Student: The target is small ribosomal subunit protein bS6: MSFYESVFIVRQDVSLNDIDKIVDDFSKIIKDNNGAIVKKEYWGLRALAYKIGNHKKGHYYLLGLDTTPAVKQELERKMKLNENIIRFLTQKVDSISNEPSPILKNQSTENTPVIDVTAN

The starting minibinder is: NREADLERLLTIFAYFRVADSLEAVENPGGSLSNPHYGLRVESAVEDGRRVLRATFPDGRTMTIPADASDEERRAFALRAAEEAVRVLRAAQ

Folding the sequences together gives this model.
């Protein structure tokens, strides 16, 4: 068992309810294989670096995973096949913080998150 | 820890920029810049073969064959993003 952070981007035209369904489907893959979802964070609708399909924005979502490499690979296979997923990155991490990710901590201030460098 | 979390978040967004840039560069000689990381991504020809090239602010480069698999492209984009973030943070 290892910890992973998986960030994926959903097409702009997918409703928030349908995003929740997608997240539930991905979570089920992990849970059905003796893993756990240790963090779920919606990072909002954000600009893409370049237009993908006909969309200039996408919904960014983080899942924190406690699972095996094989199950992580199966999740990535499902993401690749899902027509609503524009891009994803899954990284192995040593631990998953209980604190909200930095991108969320700055939502209620006048400051744009310092680390959101893709907003251009 | 907070610094590691911030570095990882920067790397994630740099990765998405590199991945988008690799997809957007369709022709030899194409080039895209990312001013937030000082990173340039371009399509080029080396020894008669198409490559995709990432150039860092210090002039170093990384390349991958233009016909690389999706998995190889993702690994390349991640390595380039990690290096771009490292170069940016070292300049502080």

All structures and binding effects here are a model's predictions, plausible but not measured.

What does arginine in place of the binder's Glu23 do?

Tutor: It ranks lower. Glu23 forms a salt bridge with target Arg87, so reversing the charge probably brings repulsion, though the variant has no reliable pose to show it.

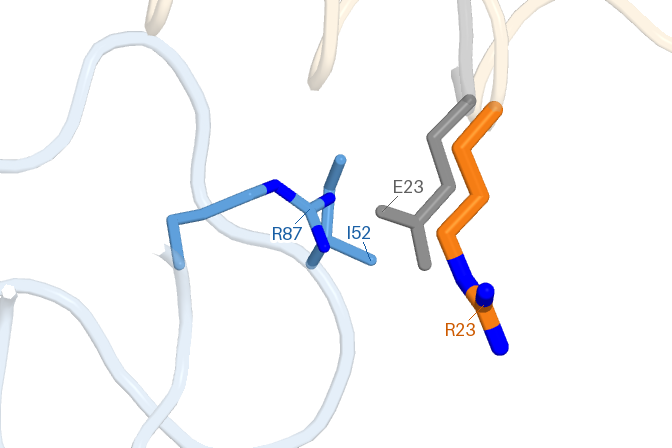
Arginine (orange) in place of Glu23 (gray), with target Ile52 and Arg87 in blue. Dashes in these pictures mark polar contacts in a single prediction; some don't hold up in repeat predictions, and the text doesn't count them.

Student: And methionine in place of Phe16?

Tutor: Computed binding goes down. Phe16 lies against target Val7, Ile9, Tyr60, Arg87, Phe88 and Leu89. A flexible chain may cover these strand residues less well than a ring, but its placement is uncertain.

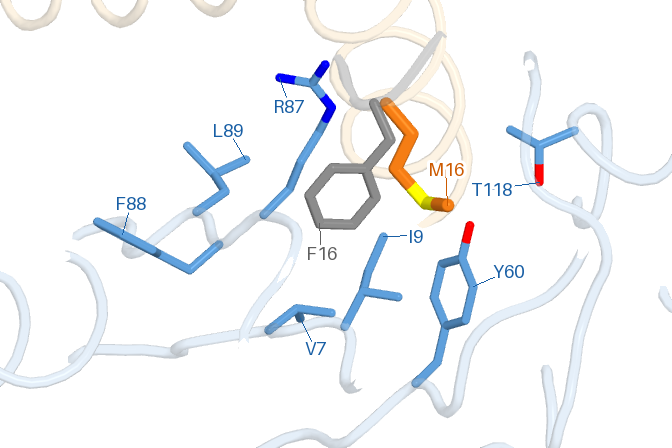
Methionine in place of Phe16, overlaid on the earlier pose near target Val7, Tyr60 and Phe88.

Student: Histidine in place of Leu9?

Tutor: This is predicted to bind better and becomes the incumbent. Histidine keeps leucine's contact with target Trp43 and, as the binder shifts, touches Ser101 and hydrogen-bonds to Glu5. A polar ring seems to suit this partly polar site.

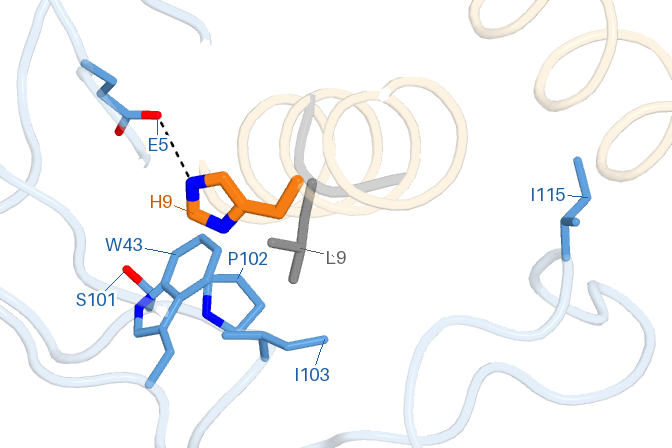
Histidine in place of Leu9, beside target Glu5, Trp43 and Ser101.

Student: What about asparagine in place of Phe16?

Tutor: It is inferior by the score. Asparagine hydrogen-bonds to target Arg87 and touches Ile9, but leaves the rest of phenylalanine's patch, a loss the bond apparently cannot repay.

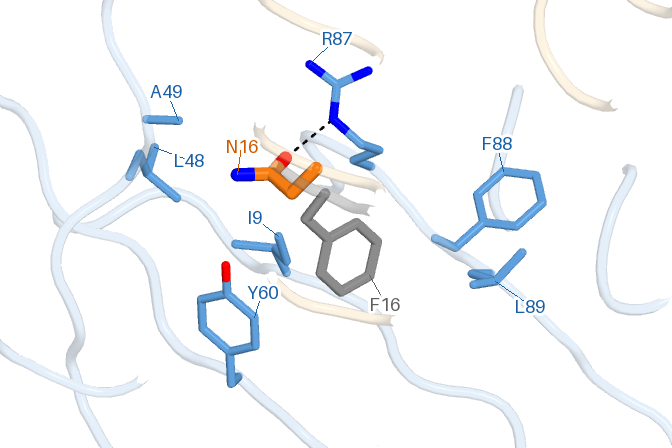
Asparagine in place of Phe16, near target Ile9 and Arg87.

Student: Alanine in place of Arg8, glutamate in place of Phe13 and glycine in place of Ser21?

Tutor: Together they rank far lower, with no dependable pose. They remove Arg8's salt bridge to target Glu5 and put a charge where Phe13 meets target Trp43, Tyr60 and Ile103. Glycine may also loosen the helix, so the blame cannot be assigned.

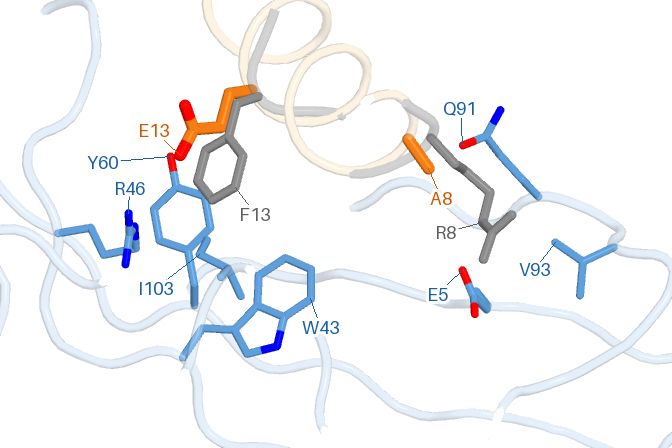
Glutamate in place of Phe13 and alanine in place of Arg8, with target Glu5, Trp43 and Tyr60.

Student: Arginine in place of Leu88?

Tutor: The ranking hardly moves, and the incumbent stays. Leucine touches target Pro113 while arginine finds no lasting partner, suggesting that contact matters little.

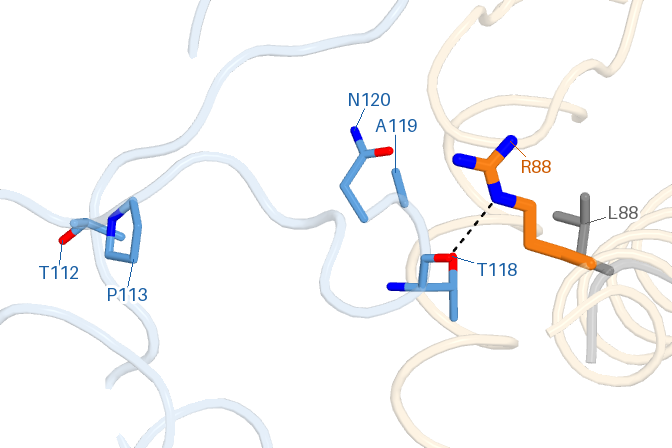
Arginine in place of Leu88, near target Pro113.

Student: How does phenylalanine in place of Ile12 fare?

Tutor: Computed binding goes up sharply, making this the incumbent. Isoleucine reaches only target Val7, whereas the ring also spans Glu5, Trp43, Leu89 and Gln91, probably filling spare room. In the shifted pose, binder His9 gains a hydrogen bond to target Ser101.

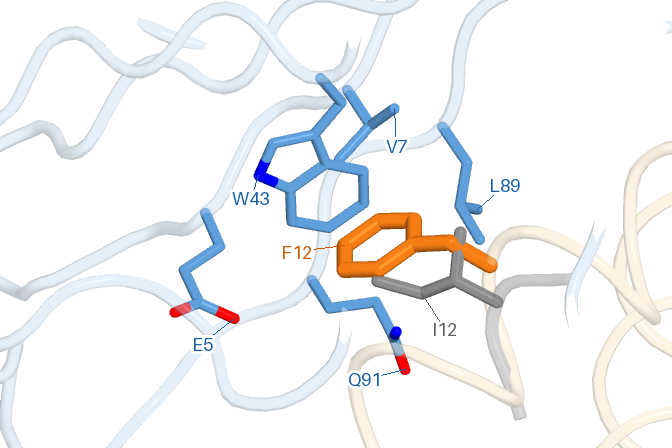
Phenylalanine in place of Ile12, among target Val7, Trp43 and Leu89.

Student: Tyrosine in place of both His9 and Phe16, with alanine in place of Glu23?

Tutor: That is computed to be strongly unfavorable. Alanine cannot keep the salt bridge to target Arg87, and the larger tyrosines may crowd their sites. Without a trustworthy pose or separate trials, the cause stays open.

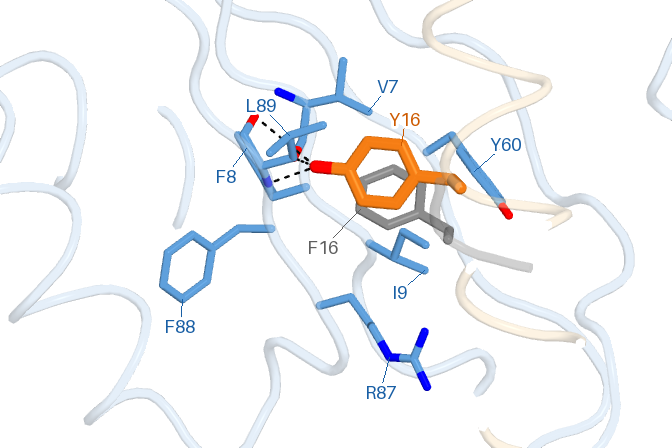
Tyrosine in place of Phe16, near target Ile9, Tyr60 and Phe88.

Student: Phenylalanine in place of Leu10?

Tutor: It is predicted to bind far worse. The side chain trades target Pro113 for Ile115, which does not explain so large a drop.

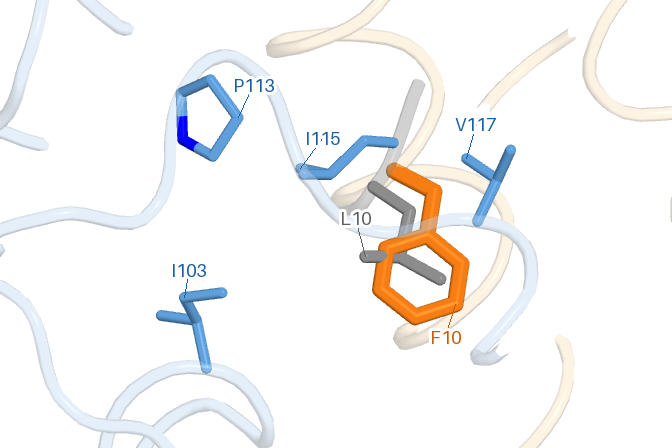
Phenylalanine in place of Leu10, with target Pro113 and Ile115.

Student: And leucine in place of Asp20?

Tutor: It ranks about level and is not kept. The salt bridge to target Arg87 goes, while packing extends to target Leu48 and Tyr50, perhaps an even exchange.

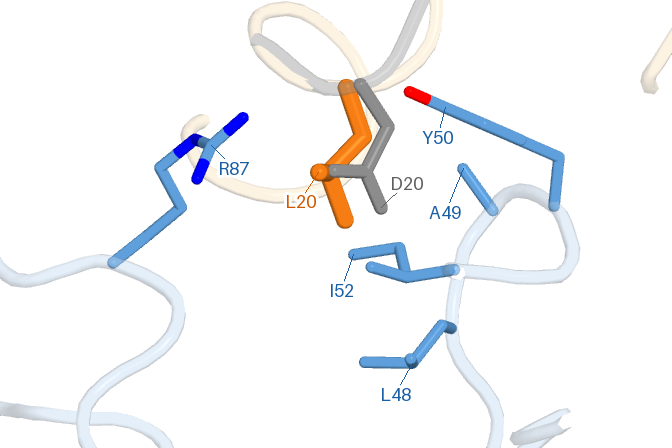
Leucine in place of Asp20, beside target Leu48, Tyr50 and Arg87.

Student: Glutamate in place of Phe16?

Tutor: This ranks lower. Glutamate hydrogen-bonds to target Tyr60 and the Ala49 backbone, but loses Val7, Phe88 and Leu89, and binder Phe12 also sheds contacts. Broad nonpolar coverage seems worth more here than polar bonds.

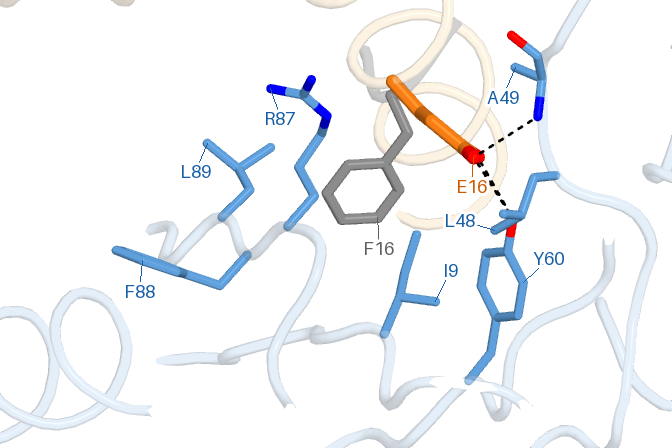
Glutamate in place of Phe16, near target Ala49 and Tyr60.

Student: Valine in place of His9?

Tutor: The replacement is computed to be unfavorable. Valine touches only target Pro102, giving up Trp43 and the hydrogen bonds to Glu5 and Ser101. That supports the idea that histidine's polarity and reach both count.

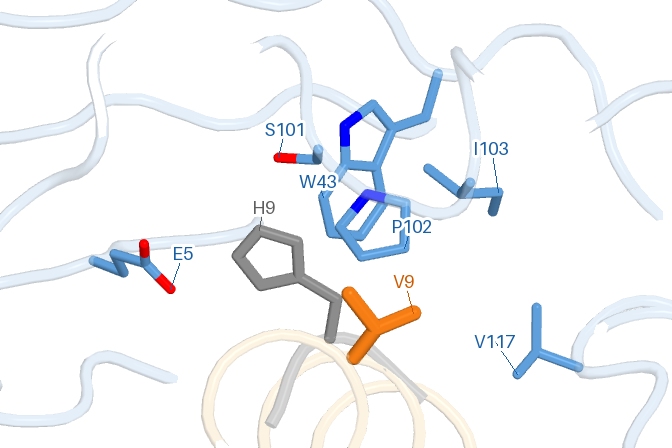
Valine in place of His9, with target Glu5, Ser101 and Pro102.

Student: Isoleucine in place of Asp20?

Tutor: Computed binding is essentially unchanged, so aspartate stays. Isoleucine leaves target Arg87 and rests against Ala49, Tyr50 and Ile52. As with leucine, packing appears to offset the lost charge pair.

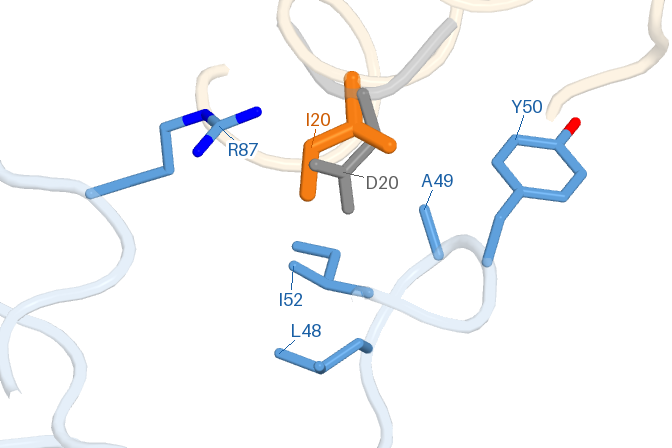
Isoleucine in place of Asp20, beside target Ala49, Tyr50 and Ile52.

Student: What of tyrosine in place of Phe12, leucine in place of Phe13 and tyrosine in place of Ser33?

Tutor: The set is superior by the score and becomes the incumbent. Binder Tyr12 keeps the ring's contacts and adds a hydrogen bond to target Glu5. Leu13 retains phenylalanine's partners and adds target Thr109. Where serine only grazes target Lys51, Tyr33 meets target Val117 and pairs backbone to backbone with Ile115. The pose shifts too, with binder Arg17 bonding to the backbone of target Ala47 and Leu48. No single replacement can take the credit.

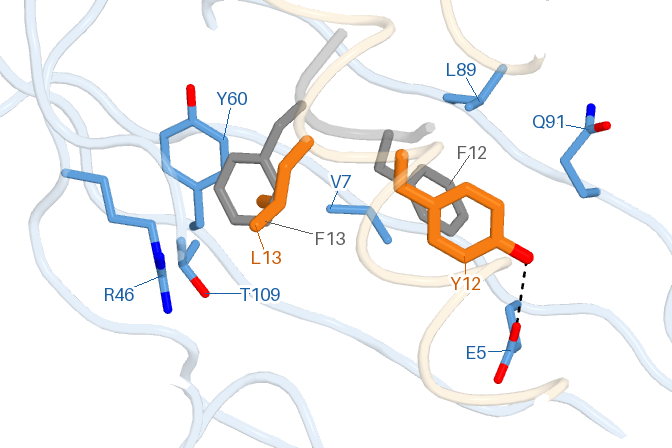
Tyrosine in place of Phe12 and leucine in place of Phe13, with target Glu5, Tyr60 and Thr109.

Student: Tyrosine in place of His9, methionine in place of Phe16 and glutamate in place of Arg17?

Tutor: Computed binding goes down. Tyr9 still hydrogen-bonds to target Glu5 but not to Ser101, and Met16 keeps phenylalanine's partners. Glu17 loses arginine's bonds to the target backbone and its salt bridge to target Glu110, a plausible cause that this trial does not isolate.

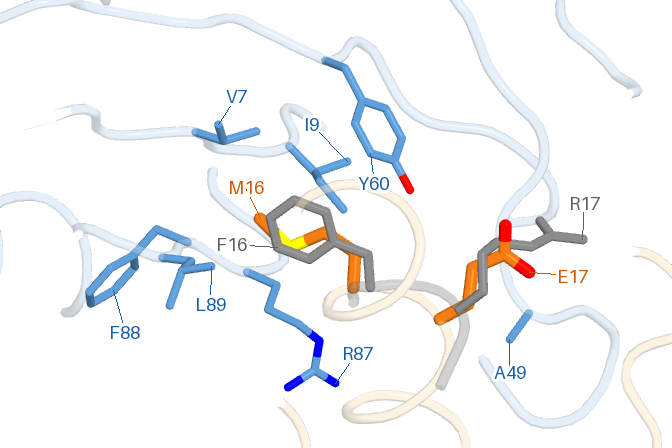
Methionine in place of Phe16 and glutamate in place of Arg17, near target Ala49, Tyr60 and Arg87.

Student: Phenylalanine in place of Arg2, methionine in place of Asp5 and arginine in place of His9?

Tutor: This combination is predicted to bind worse. Phe2 and Met5 lie against target Pro102, but Arg2's bond to the backbone of target Pro100 is gone. Arg9 forms a salt bridge with target Glu5 yet approaches the target's positive Lys39. Any of these changes could contribute.

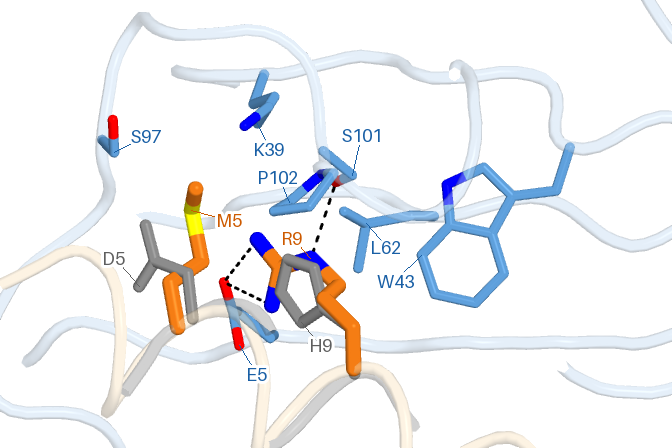
Arginine in place of His9 and methionine in place of Asp5, with target Glu5, Lys39 and Pro102.

Student: Lysine in place of Asn34?

Tutor: It is inferior by the score. Asparagine hydrogen-bonds to target Glu110 and touches Val114, while lysine holds neither. Binder Arg17 also loses its salt bridge to that glutamate, so a positive charge added near an acid need not help.

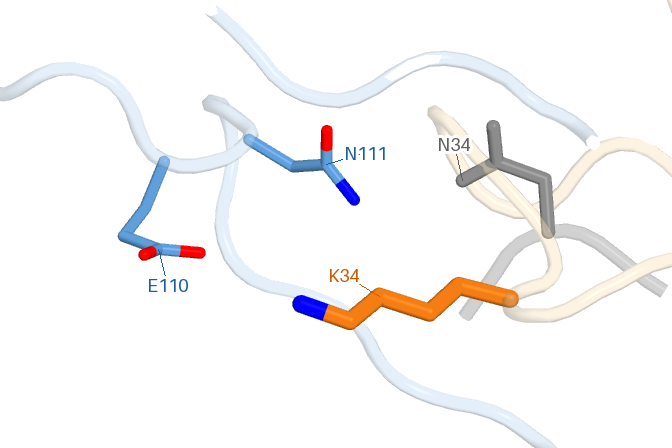
Lysine in place of Asn34, with the old binder overlaid on the new pose near target Glu110 and Asn111.

Student: Methionine in place of Ser21?

Tutor: It ranks about the same and is not carried forward. Methionine settles against target Val114, which serine only brushes, but binder Asn34 loses that contact, perhaps cancelling the gain.

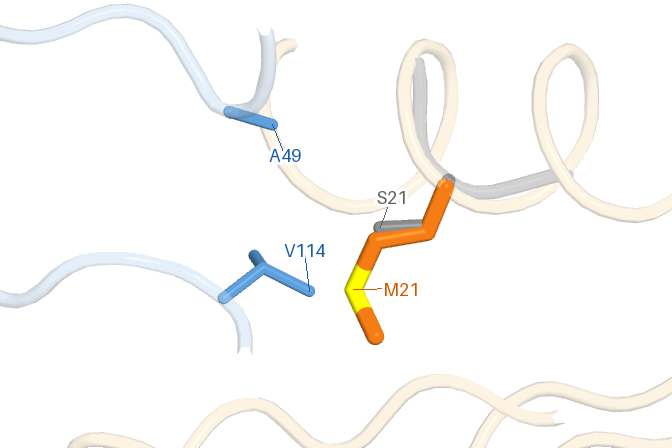
Methionine in place of Ser21, near target Ala49 and Val114.

Student: Asparagine in place of Gly30?

Tutor: That is computed to be neutral, and the incumbent stands. Either residue only skims target Thr118, and a new hydrogen bond from binder Tyr37 to target Glu110 brings no evident benefit.

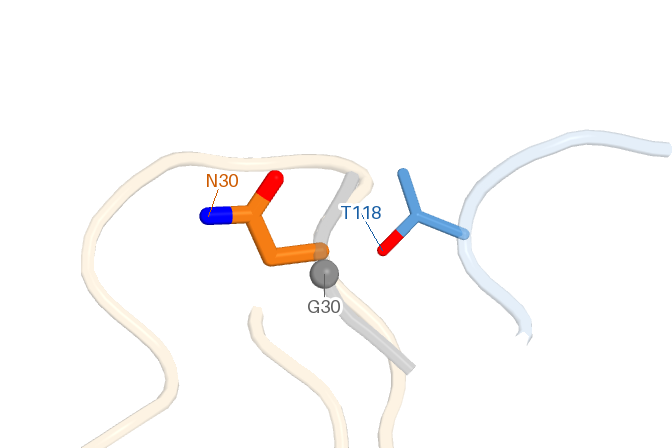
Asparagine in place of Gly30, beside target Thr118.

Student: Which design ranks highest overall?

Tutor: The one carrying His9, Tyr12, Leu13 and Tyr33, predicted to bind far better than the start: NREADLERHLTYLAYFRVADSLEAVENPGGSLYNPHYGLRVESAVEDGRRVLRATFPDGRTMTIPADASDEERRAFALRAAEEAVRVLRAAQ

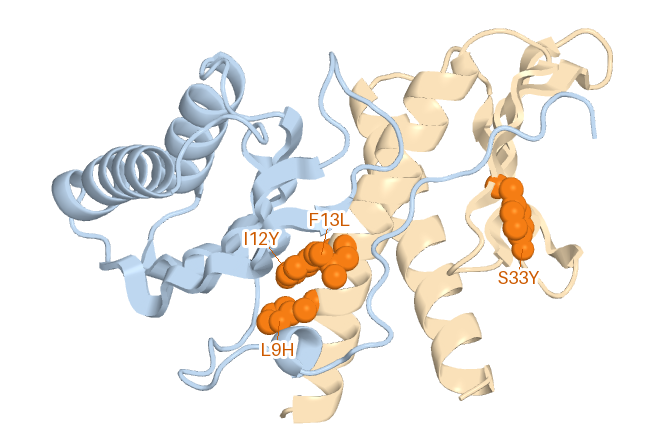
The final complex, with the target pale blue, the binder pale orange and side chains that differ from the start as orange spheres.

Student: So what does this target want from a binder?

Tutor: The predictions favor a helix that lays aromatic rings on the target's strands: phenylalanine at binder position 16, and phenylalanine or tyrosine at 12. Beside them they favor histidine at 9, bonding to target Glu5 and Ser101, and a hydrophobic residue at 13. Around this core, binder Arg8, Arg17 and Glu23 pair with target Glu5, Glu110 and Arg87 respectively, while the binder strand carrying Tyr33 and Asn34 follows the target's tail.

Binder position 20 accepts aspartate or a branched hydrophobic residue, and 21, 30 and 88 tolerate the single replacements tried. The predictions argue against replacing Phe16, and against an aliphatic residue at 9, phenylalanine at 10, or a positive charge at 23 or 34.